Nanobody binder design against TadD

The target is the Flp pilus assembly protein TadD from Granulicella aggregans.

Target sequence: MAEGNASRAAELFEQVLAARPGDVEAAHGLIRALVDSGRVDEALARTQQLIEREPDDVLAVTRLSMIYQQKGMITEAEAAAARAKILGWKMELRGGPVAKTDL

Starting nanobody, numbered sequentially along the chain: QVQLQESGGGLVQAGGSLRLSCAASGRTSSIFAMGWFRQAPGKEREFVATVRTFSGSTVYADFVKGRFTLSRDNAKNMVYLQMNSLKPEDTAVYYCGADIIFRGDYSPEGYDYWGQGTQVTVSS

Co-folded model of the target and the binder:
């Protein structure tokens, strides 16, 4: 994604979140846009805030691990990755028949 | 990666007050919650209070509600436990803990880093 498009996407998602602070889909959109535009510290803060509200959100915890890796915080990245695996196993157990997934 | 240092413990008479402090250093940006636990001789470490980094919300164990107040200074990476109306059964070593992956529970296993503890002794 070009950085110009990502910066405009970030602005739009921030406007959505200003109107609806609890919008999880918009929070994910903002985080992706921040990462794609190179605003890594802002992406980290928003990801942590999302996880505090949504501690079982596997995508958010996975993003946390990836952001920590990008920042060279390997111990923290490994801890988040391990947590994401645990959450993924929990979702499979709750969901009944396991569907094939793209990894 | 995170280091925690407690202070403020001591000897106080029943009914008295103490203020415990915990300073976090190192990679503090990874901290989702900081909390206080306590351990009396021969007992397991038990939850006292915790505060979430981003919302600022606090949770207290049932035995301390109304007597203790937990607060956080985000700029200094400090948490404080104001302990009022102390009782002899509050005597314990008090530990500060930090949760860096937000497991969302109040057990010691949910905390990744610990300080060395500060002694609180309440005489009758």
């Amino acid at each position: 994604m070009a950085e110009g498009n990502a910066s405009r996407a970030a602005e739009l998602f921030e406007q959505v979140l200003a109107a609806r602070p609890g919008d999880v889909e918009a929070a994910h959109g903002l985080i992706r846009a921040l990462v794609d535009s190179g605003r890594v510290d802002e992406a980290l803060a928003r990801t942590q805030q999302l996880i505090e509200r949504e501690p079982d959100d596997v995508l958010a915890v996975t993003r946390l691990s990836m952001i920590y890796q990008q920042k060279g915080m390997i111990t923290e990245a490994e801890a988040a990755a391990a947590r994401a695996k645990i959450l993924g196993w929990k979702m499979e157990l709750r969901g009944g028949p396991v569907a094939k997934t793209d990894l | 990666q995170v280091q925690l240092q407690e202070s403020g413990g001591g000897l106080v008479q029943a009914g008295g007050s103490l203020r415990l402090s915990c300073a976090a250093s190192g990679r503090t940006s990874s901290i989702f919650a900081m909390g206080w636990f306590r351990q009396a001789p021969g007992k397991e470490r038990e939850f006292v209070a915790t505060v979430r980094t981003f919302s600022g919300s606090t949770v207290y164990a049932d035995f301390v509600k109304g007597r203790f107040t937990l607060s956080r200074d985000n700029a200094k990476n400090m948490v404080y436990l104001q302990m009022n109306s102390l009782k002899p059964e509050d005597t314990a070593v008090y530990y500060c803990g930090a949760d860096i992956i937000f497991r969302g529970d109040y057990s010691p296993e949910g905390y990744d880093y610990w300080g060395q503890g500060t002694q609180v002794t309440v005489s009758s």

All structures and effects on binding described here come from computation, not from experiment.

Trial 1. The edits I31T/F32L fall in the binder's CDR1, where I31 has no stable contact and F32 rests against target Q48, I51 and L64. Predicted affinity stands below that of the parent, here the starting design, which is kept. L32 reaches only Q48, and contacts gained elsewhere with target E52, E76 and A80 apparently do not compensate. Either edit could be responsible.

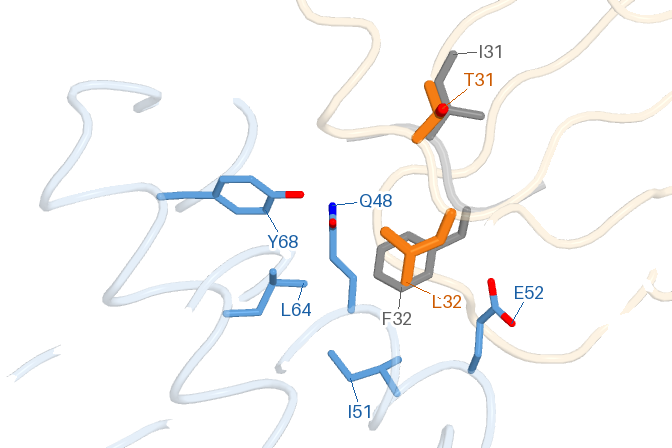
I31T/F32L near target Q48, I51, L64 and Y68, with old side chains gray, new ones orange and target residues blue. In every panel, a dashed line is a polar contact in that particular model; some don't hold up in repeat predictions, and the text doesn't count them.

Trial 2. S30T/F32L pairs the same replacement of F32 with an edit to S30, which only grazes target Q48, Y68 and E76. The variant is expected to bind more strongly than the parent, and replaces it. T30 settles against Y68, L32 again reaches only Q48, and binder R52 and T53 gain hydrogen bonds to target E52. Since trial 1 also carries F32L, the difference probably lies in adding T30, keeping I31, or both.

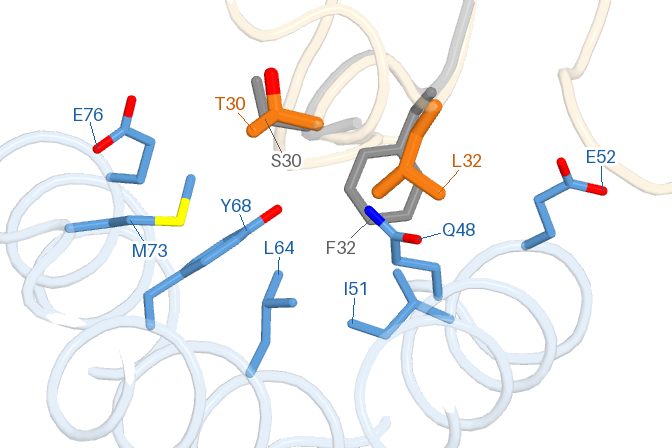
S30T/F32L with target Q48, I51, L64, Y68 and E76.

Trial 3. R52M/F54V changes CDR2. Binder R52 lies against target E52 and hydrogen-bonds to its backbone, while F54 covers Q48, Q49 and E52 on the same helix. The predicted outcome for target engagement is a large loss, so the parent stays. The variant cannot be placed reliably, leaving no contacts to interpret. Removing a hydrogen-bond donor and an aromatic ring together may undermine the loop's hold.

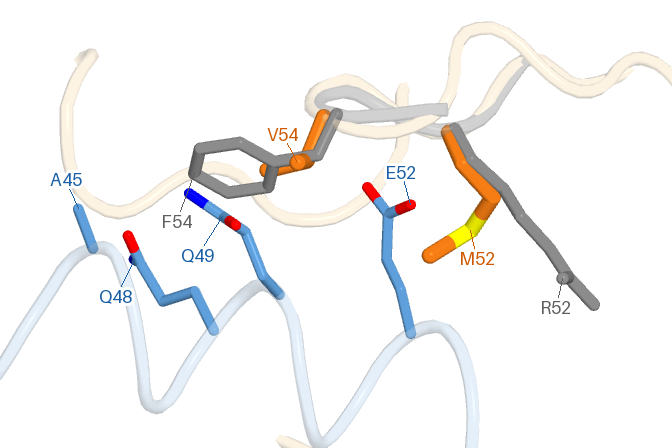
R52M/F54V laid onto the parent's pose, beside target Q48, Q49 and E52.

Trial 4. The binder is altered by R52L/R103V, replacing the arginine at target E52 and a CDR3 arginine that lies along target R83 and bonds to it through the backbone. Its modelled grip loosens greatly, and the edits are dropped. L52 still touches E52 but has no hydrogen bond, and V103 only skims the area around R83. Both side chains may be too short or too nonpolar.

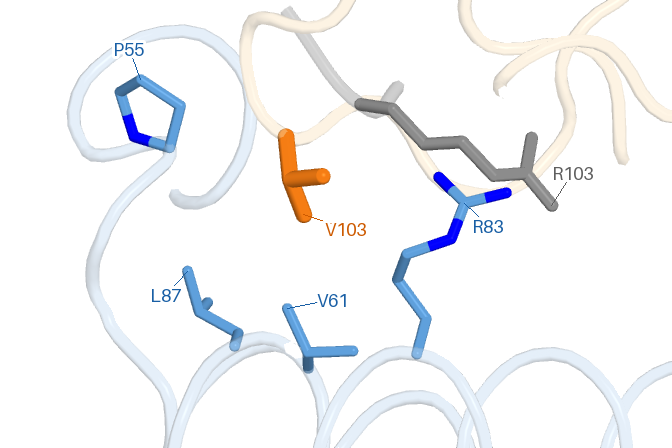
R103V with target P55, V61, R83 and L87.

Trial 5. L32I/F102L changes the leucine touching target Q48 and a CDR3 ring touching target I51, E52 and P55. For predicted binding the pair is about neutral, and the parent is retained. I32 adds contact with E52, L102 gives up P55, and the backbone of binder T30 gains a hydrogen bond to Q48. The ring may be dispensable, or gains and losses may cancel.

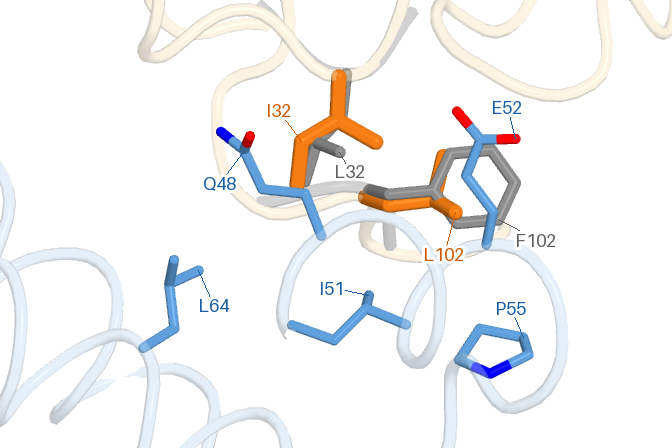
L32I/F102L with target Q48, I51, E52 and P55.

Trial 6. F54V alone replaces the CDR2 ring that spans target Q48, Q49 and E52. Computed affinity stands far below that of the parent, which is kept. V54 retains Q49 and E52 but misses Q48, and binder R52 and T53 lose their hydrogen bonds to E52. The broad ring probably both covers the helix and positions its neighbours, which a short, branched valine does less well.

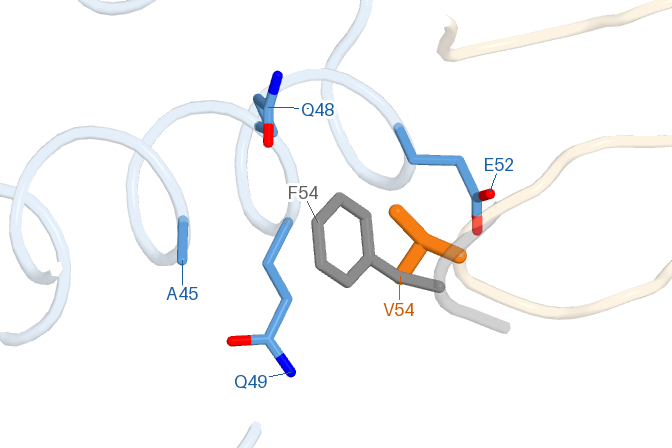
F54V with target A45, Q48, Q49 and E52.

Trial 7. T53A/R103Y edits two binder residues whose backbones hydrogen-bond to the target, T53 to E52 and R103 to R83. The variant is predicted to bind more weakly than the parent and is set aside. A53 preserves its bond, which needs no particular side chain, while Y103 touches R83 without one. That points tentatively to position 103.

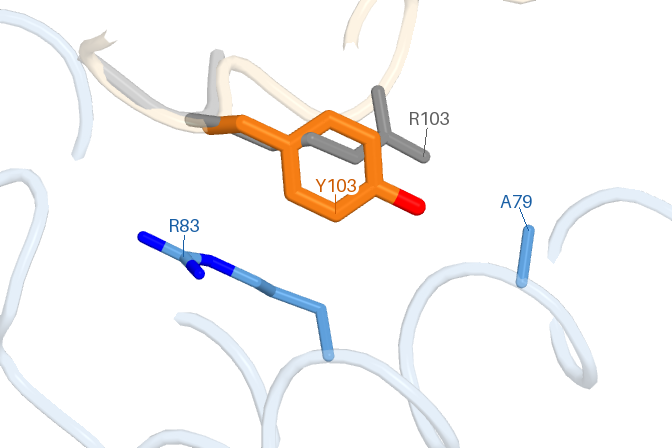
R103Y with target A79 and R83.

Trial 8. F54L/S55I replaces the CDR2 ring on the target helix and the adjacent serine, which bonds to target E52 through both backbone and hydroxyl. The computed outcome for engagement is a loss, and the parent stands. L54 keeps the ring's partners. I55 keeps the backbone bond and meets target R53, but offers E52 no hydroxyl. That is a plausible cost, though the smaller leucine may contribute.

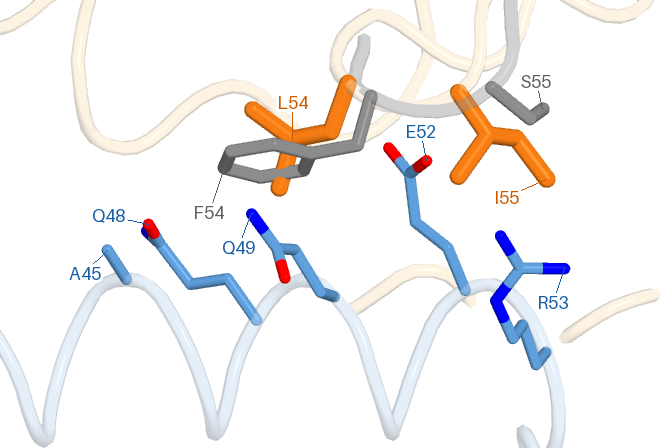
F54L/S55I with target Q48, Q49, E52 and R53.

Trial 9. S29Y/L32F alters the binder at two contacts with target Q48, a backbone hydrogen bond from S29 and packing from L32. Its predicted grip is much looser, so neither edit is kept. Y29 reaches target L44 and M73, and F32 recovers I51 and L64, but binder R52 loses its bond to the target E52 backbone. Added bulk in CDR1 may shift CDR2 out of place.

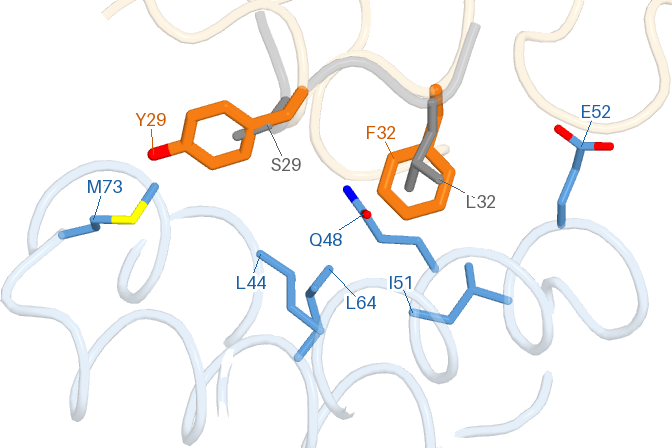
S29Y/L32F with target L44, Q48, I51, L64 and M73.

Trial 10. F102G/G110D removes the CDR3 ring lying on target I51, E52 and P55, and adds an acid at a position with no lasting contact. For modelled binding the pair is beneficial, and the variant becomes the parent. G102 hardly meets the target and D110 makes no stable contact, while binder L32 now reaches I51. Binder R103 loses its backbone bond to target R83, and their positive charges sit close together. These contacts do not readily explain the gain; loop shape or overall charge may matter.

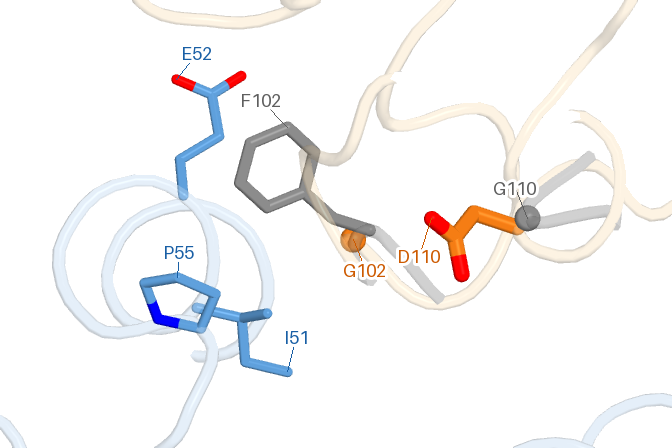
F102G/G110D with target I51, E52 and P55.

Trial 11. T30S returns the CDR1 threonine on target Y68 to serine. Predicted affinity falls below that of the parent, so T30 stays. S30 still touches Y68, but binder R27 no longer packs against target E76. This single edit supports a role for T30 in trial 2, perhaps because its methyl group steadies the loop on the target.

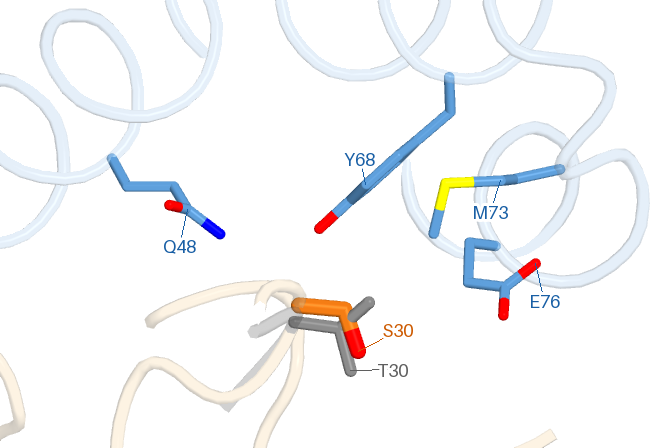
T30S with target Q48, Y68, M73 and E76.

Trial 12. L32D/R103K replaces the leucine against target Q48 and I51 and the arginine beside target R83. The variant is expected to bind far more weakly than the parent and is discarded. No dependable bound arrangement emerges. Burying an aspartate's charge against nonpolar I51 is a likely penalty, although the lysine's effect cannot be separated from it.

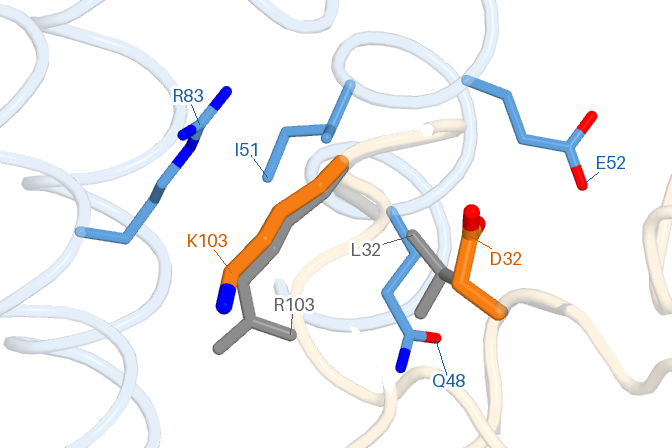
L32D/R103K laid onto the parent's pose, beside target Q48, I51, E52 and R83.

Trial 13. D105G removes a CDR3 aspartate that has no persistent target contact. The predicted outcome for engagement is an improvement, and this variant is the new parent. G105 has no stable contact either, but Q1, at the binder's N-terminus, now rests on target T75 and E76. The effect appears indirect, possibly through greater loop freedom or the removal of a negative charge.

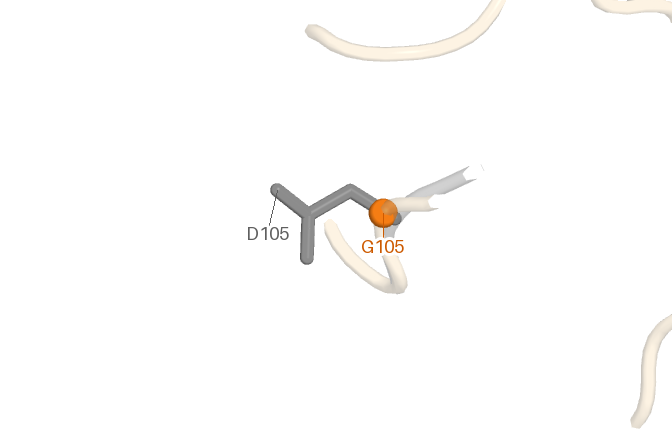
D105G, with no target residue near enough to draw.

Trial 14. The binder is altered by F54L/R103W, exchanging the ring on target Q48, Q49 and E52 and the arginine alongside target R83. Its computed grip loosens sharply, and the parent remains. The variant has no trustworthy placement, so contacts offer no explanation. Tryptophan removes a like-charge pairing, but any benefit seems outweighed by its bulk, the loss of F54, or both.

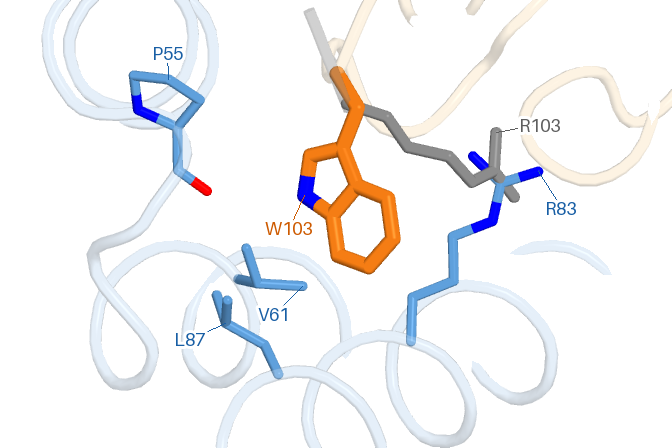
R103W with target P55, V61, R83 and L87.

Trial 15. T30I swaps the threonine against target Y68 for a larger, wholly nonpolar residue. For predicted binding the edit is detrimental, and it is not carried forward. I30 touches target M73 as well as Y68, and binder I100 and Y113 gain hydrogen bonds. However, binder R27 loses its salt bridge to target E76, and Q1 leaves target T75. Serine and isoleucine both disturb R27, suggesting that threonine has the size and polarity to keep CDR1 aligned.

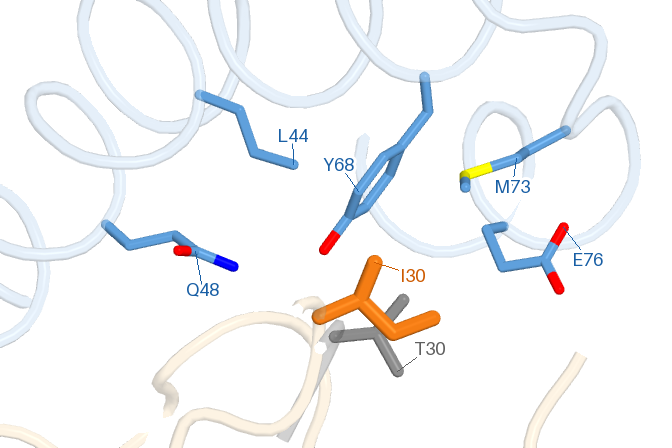
T30I with target Q48, Y68, M73 and E76.

Trial 16. R27N/I100Y edits two binder residues touching target E76: R27 in CDR1, which forms the salt bridge and also meets target M73, and I100 in CDR3. Modelled affinity stands far below that of the parent, which is retained. N27 keeps only M73. Y100 contacts target Y68, E76 and A79, while binder Q1 lets go of T75. New hydrogen bonds to E76 from binder Q1 and Y113 probably cannot replace the charge pair, though the tyrosine may carry its own cost.

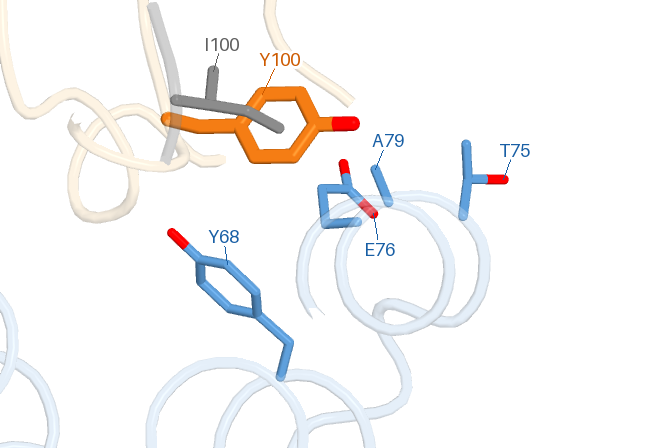
I100Y with target Y68, T75, E76 and A79.

Trial 17. S55D changes only the CDR2 serine whose hydroxyl and backbone both bond to target E52. The variant is predicted to bind far more weakly than the parent and is dropped. Its position on the target is uncertain. The likely cause is that a hydrogen-bond donor becomes a negative charge directly beside the glutamate.

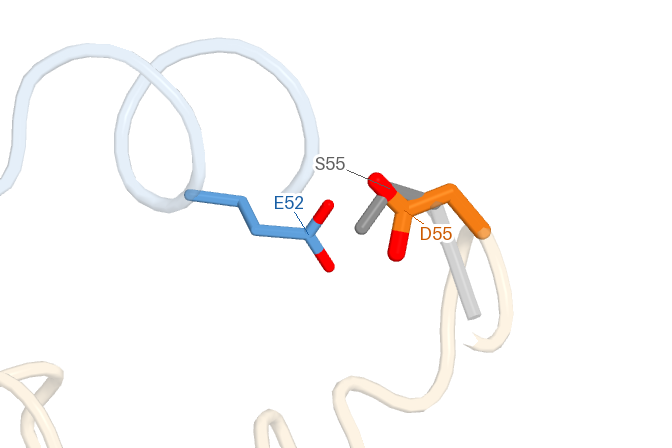
S55D laid onto the parent's pose, beside target E52.

Trial 18. T30F/S55G replaces the threonine on target Y68 and the serine bonded to target E52. The expected outcome for engagement is a large loss, leaving the parent in place. No reliable complex is obtained. Each edit echoes an earlier loss, with extra bulk at position 30 and no hydroxyl at 55, so both may contribute.

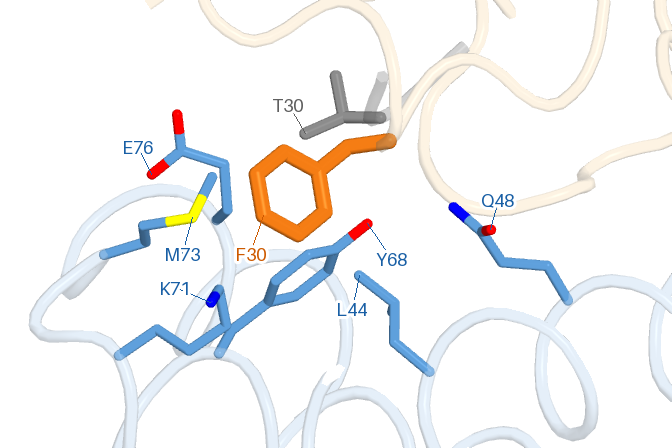
T30F with target L44, Y68, K71, M73 and E76.

Trial 19. R27S/F54L alters the binder's arginine on target M73 and E76 and its ring on target Q48, Q49 and E52. Its predicted grip loosens, and the parent is kept. S27 only brushes its former partners and forms no salt bridge. L54 keeps the ring's contacts, but binder L32 leaves target I51 and binder T53 loses its bond to E52. The missing charge pair and a shifted CDR2 are both plausible causes.

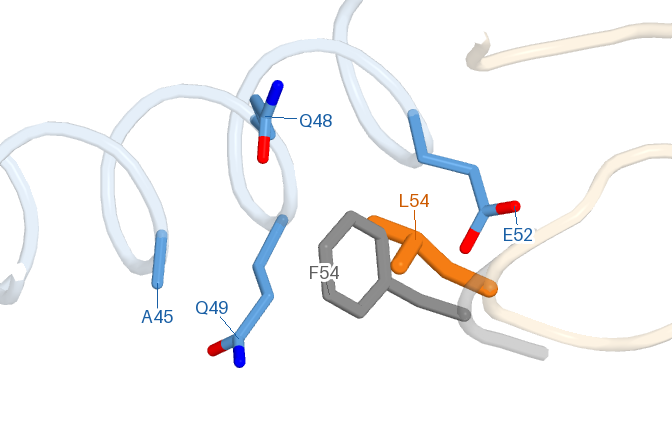
F54L with target A45, Q48, Q49 and E52.

The best design is the one from trial 13, carrying S30T/F32L/F102G/D105G/G110D. It is predicted to bind far better than the starting nanobody, and its interface is modelled with confidence.

Final sequence: QVQLQESGGGLVQAGGSLRLSCAASGRTSTILAMGWFRQAPGKEREFVATVRTFSGSTVYADFVKGRFTLSRDNAKNMVYLQMNSLKPEDTAVYYCGADIIGRGGYSPEDYDYWGQGTQVTVSS

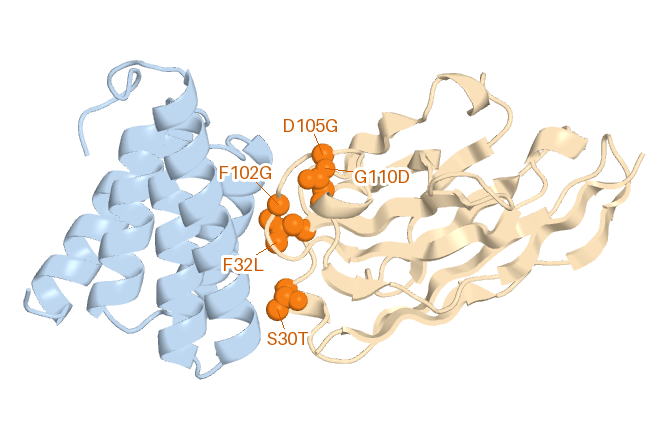
The whole final complex, with the target pale blue, the binder pale orange and side chains that differ from the start as orange spheres.

The predictions favor a binder whose CDR2 surrounds target E52 with hydrogen bonds from residues 52 to 55. The clearest preferences are an aromatic F54 across target Q48, Q49 and E52, and a small hydroxyl-bearing S55. Arginine also appears preferred at binder position 52, although it is only replaced alongside other edits.

In CDR1, they favor a positive R27 to pair with target E76, threonine at 30 against target Y68, and a nonpolar residue such as leucine at 32 beside target Q48 and I51. In CDR3, I100 and I101 lie along the target helix from E76 to R83. Binder R103 seems worth keeping despite its like-charged neighbour, since every pair of edits replacing it fares worse. Glycine is favored at 105 and, in combination with D110, at 102.

The predictions disfavor valine at binder position 54, an acid at 55 and probably at 32, and added bulk at 30 and possibly 29. Extra contacts elsewhere do not appear to repay a lost hydrogen bond to target E52 or a lost salt bridge to target E76.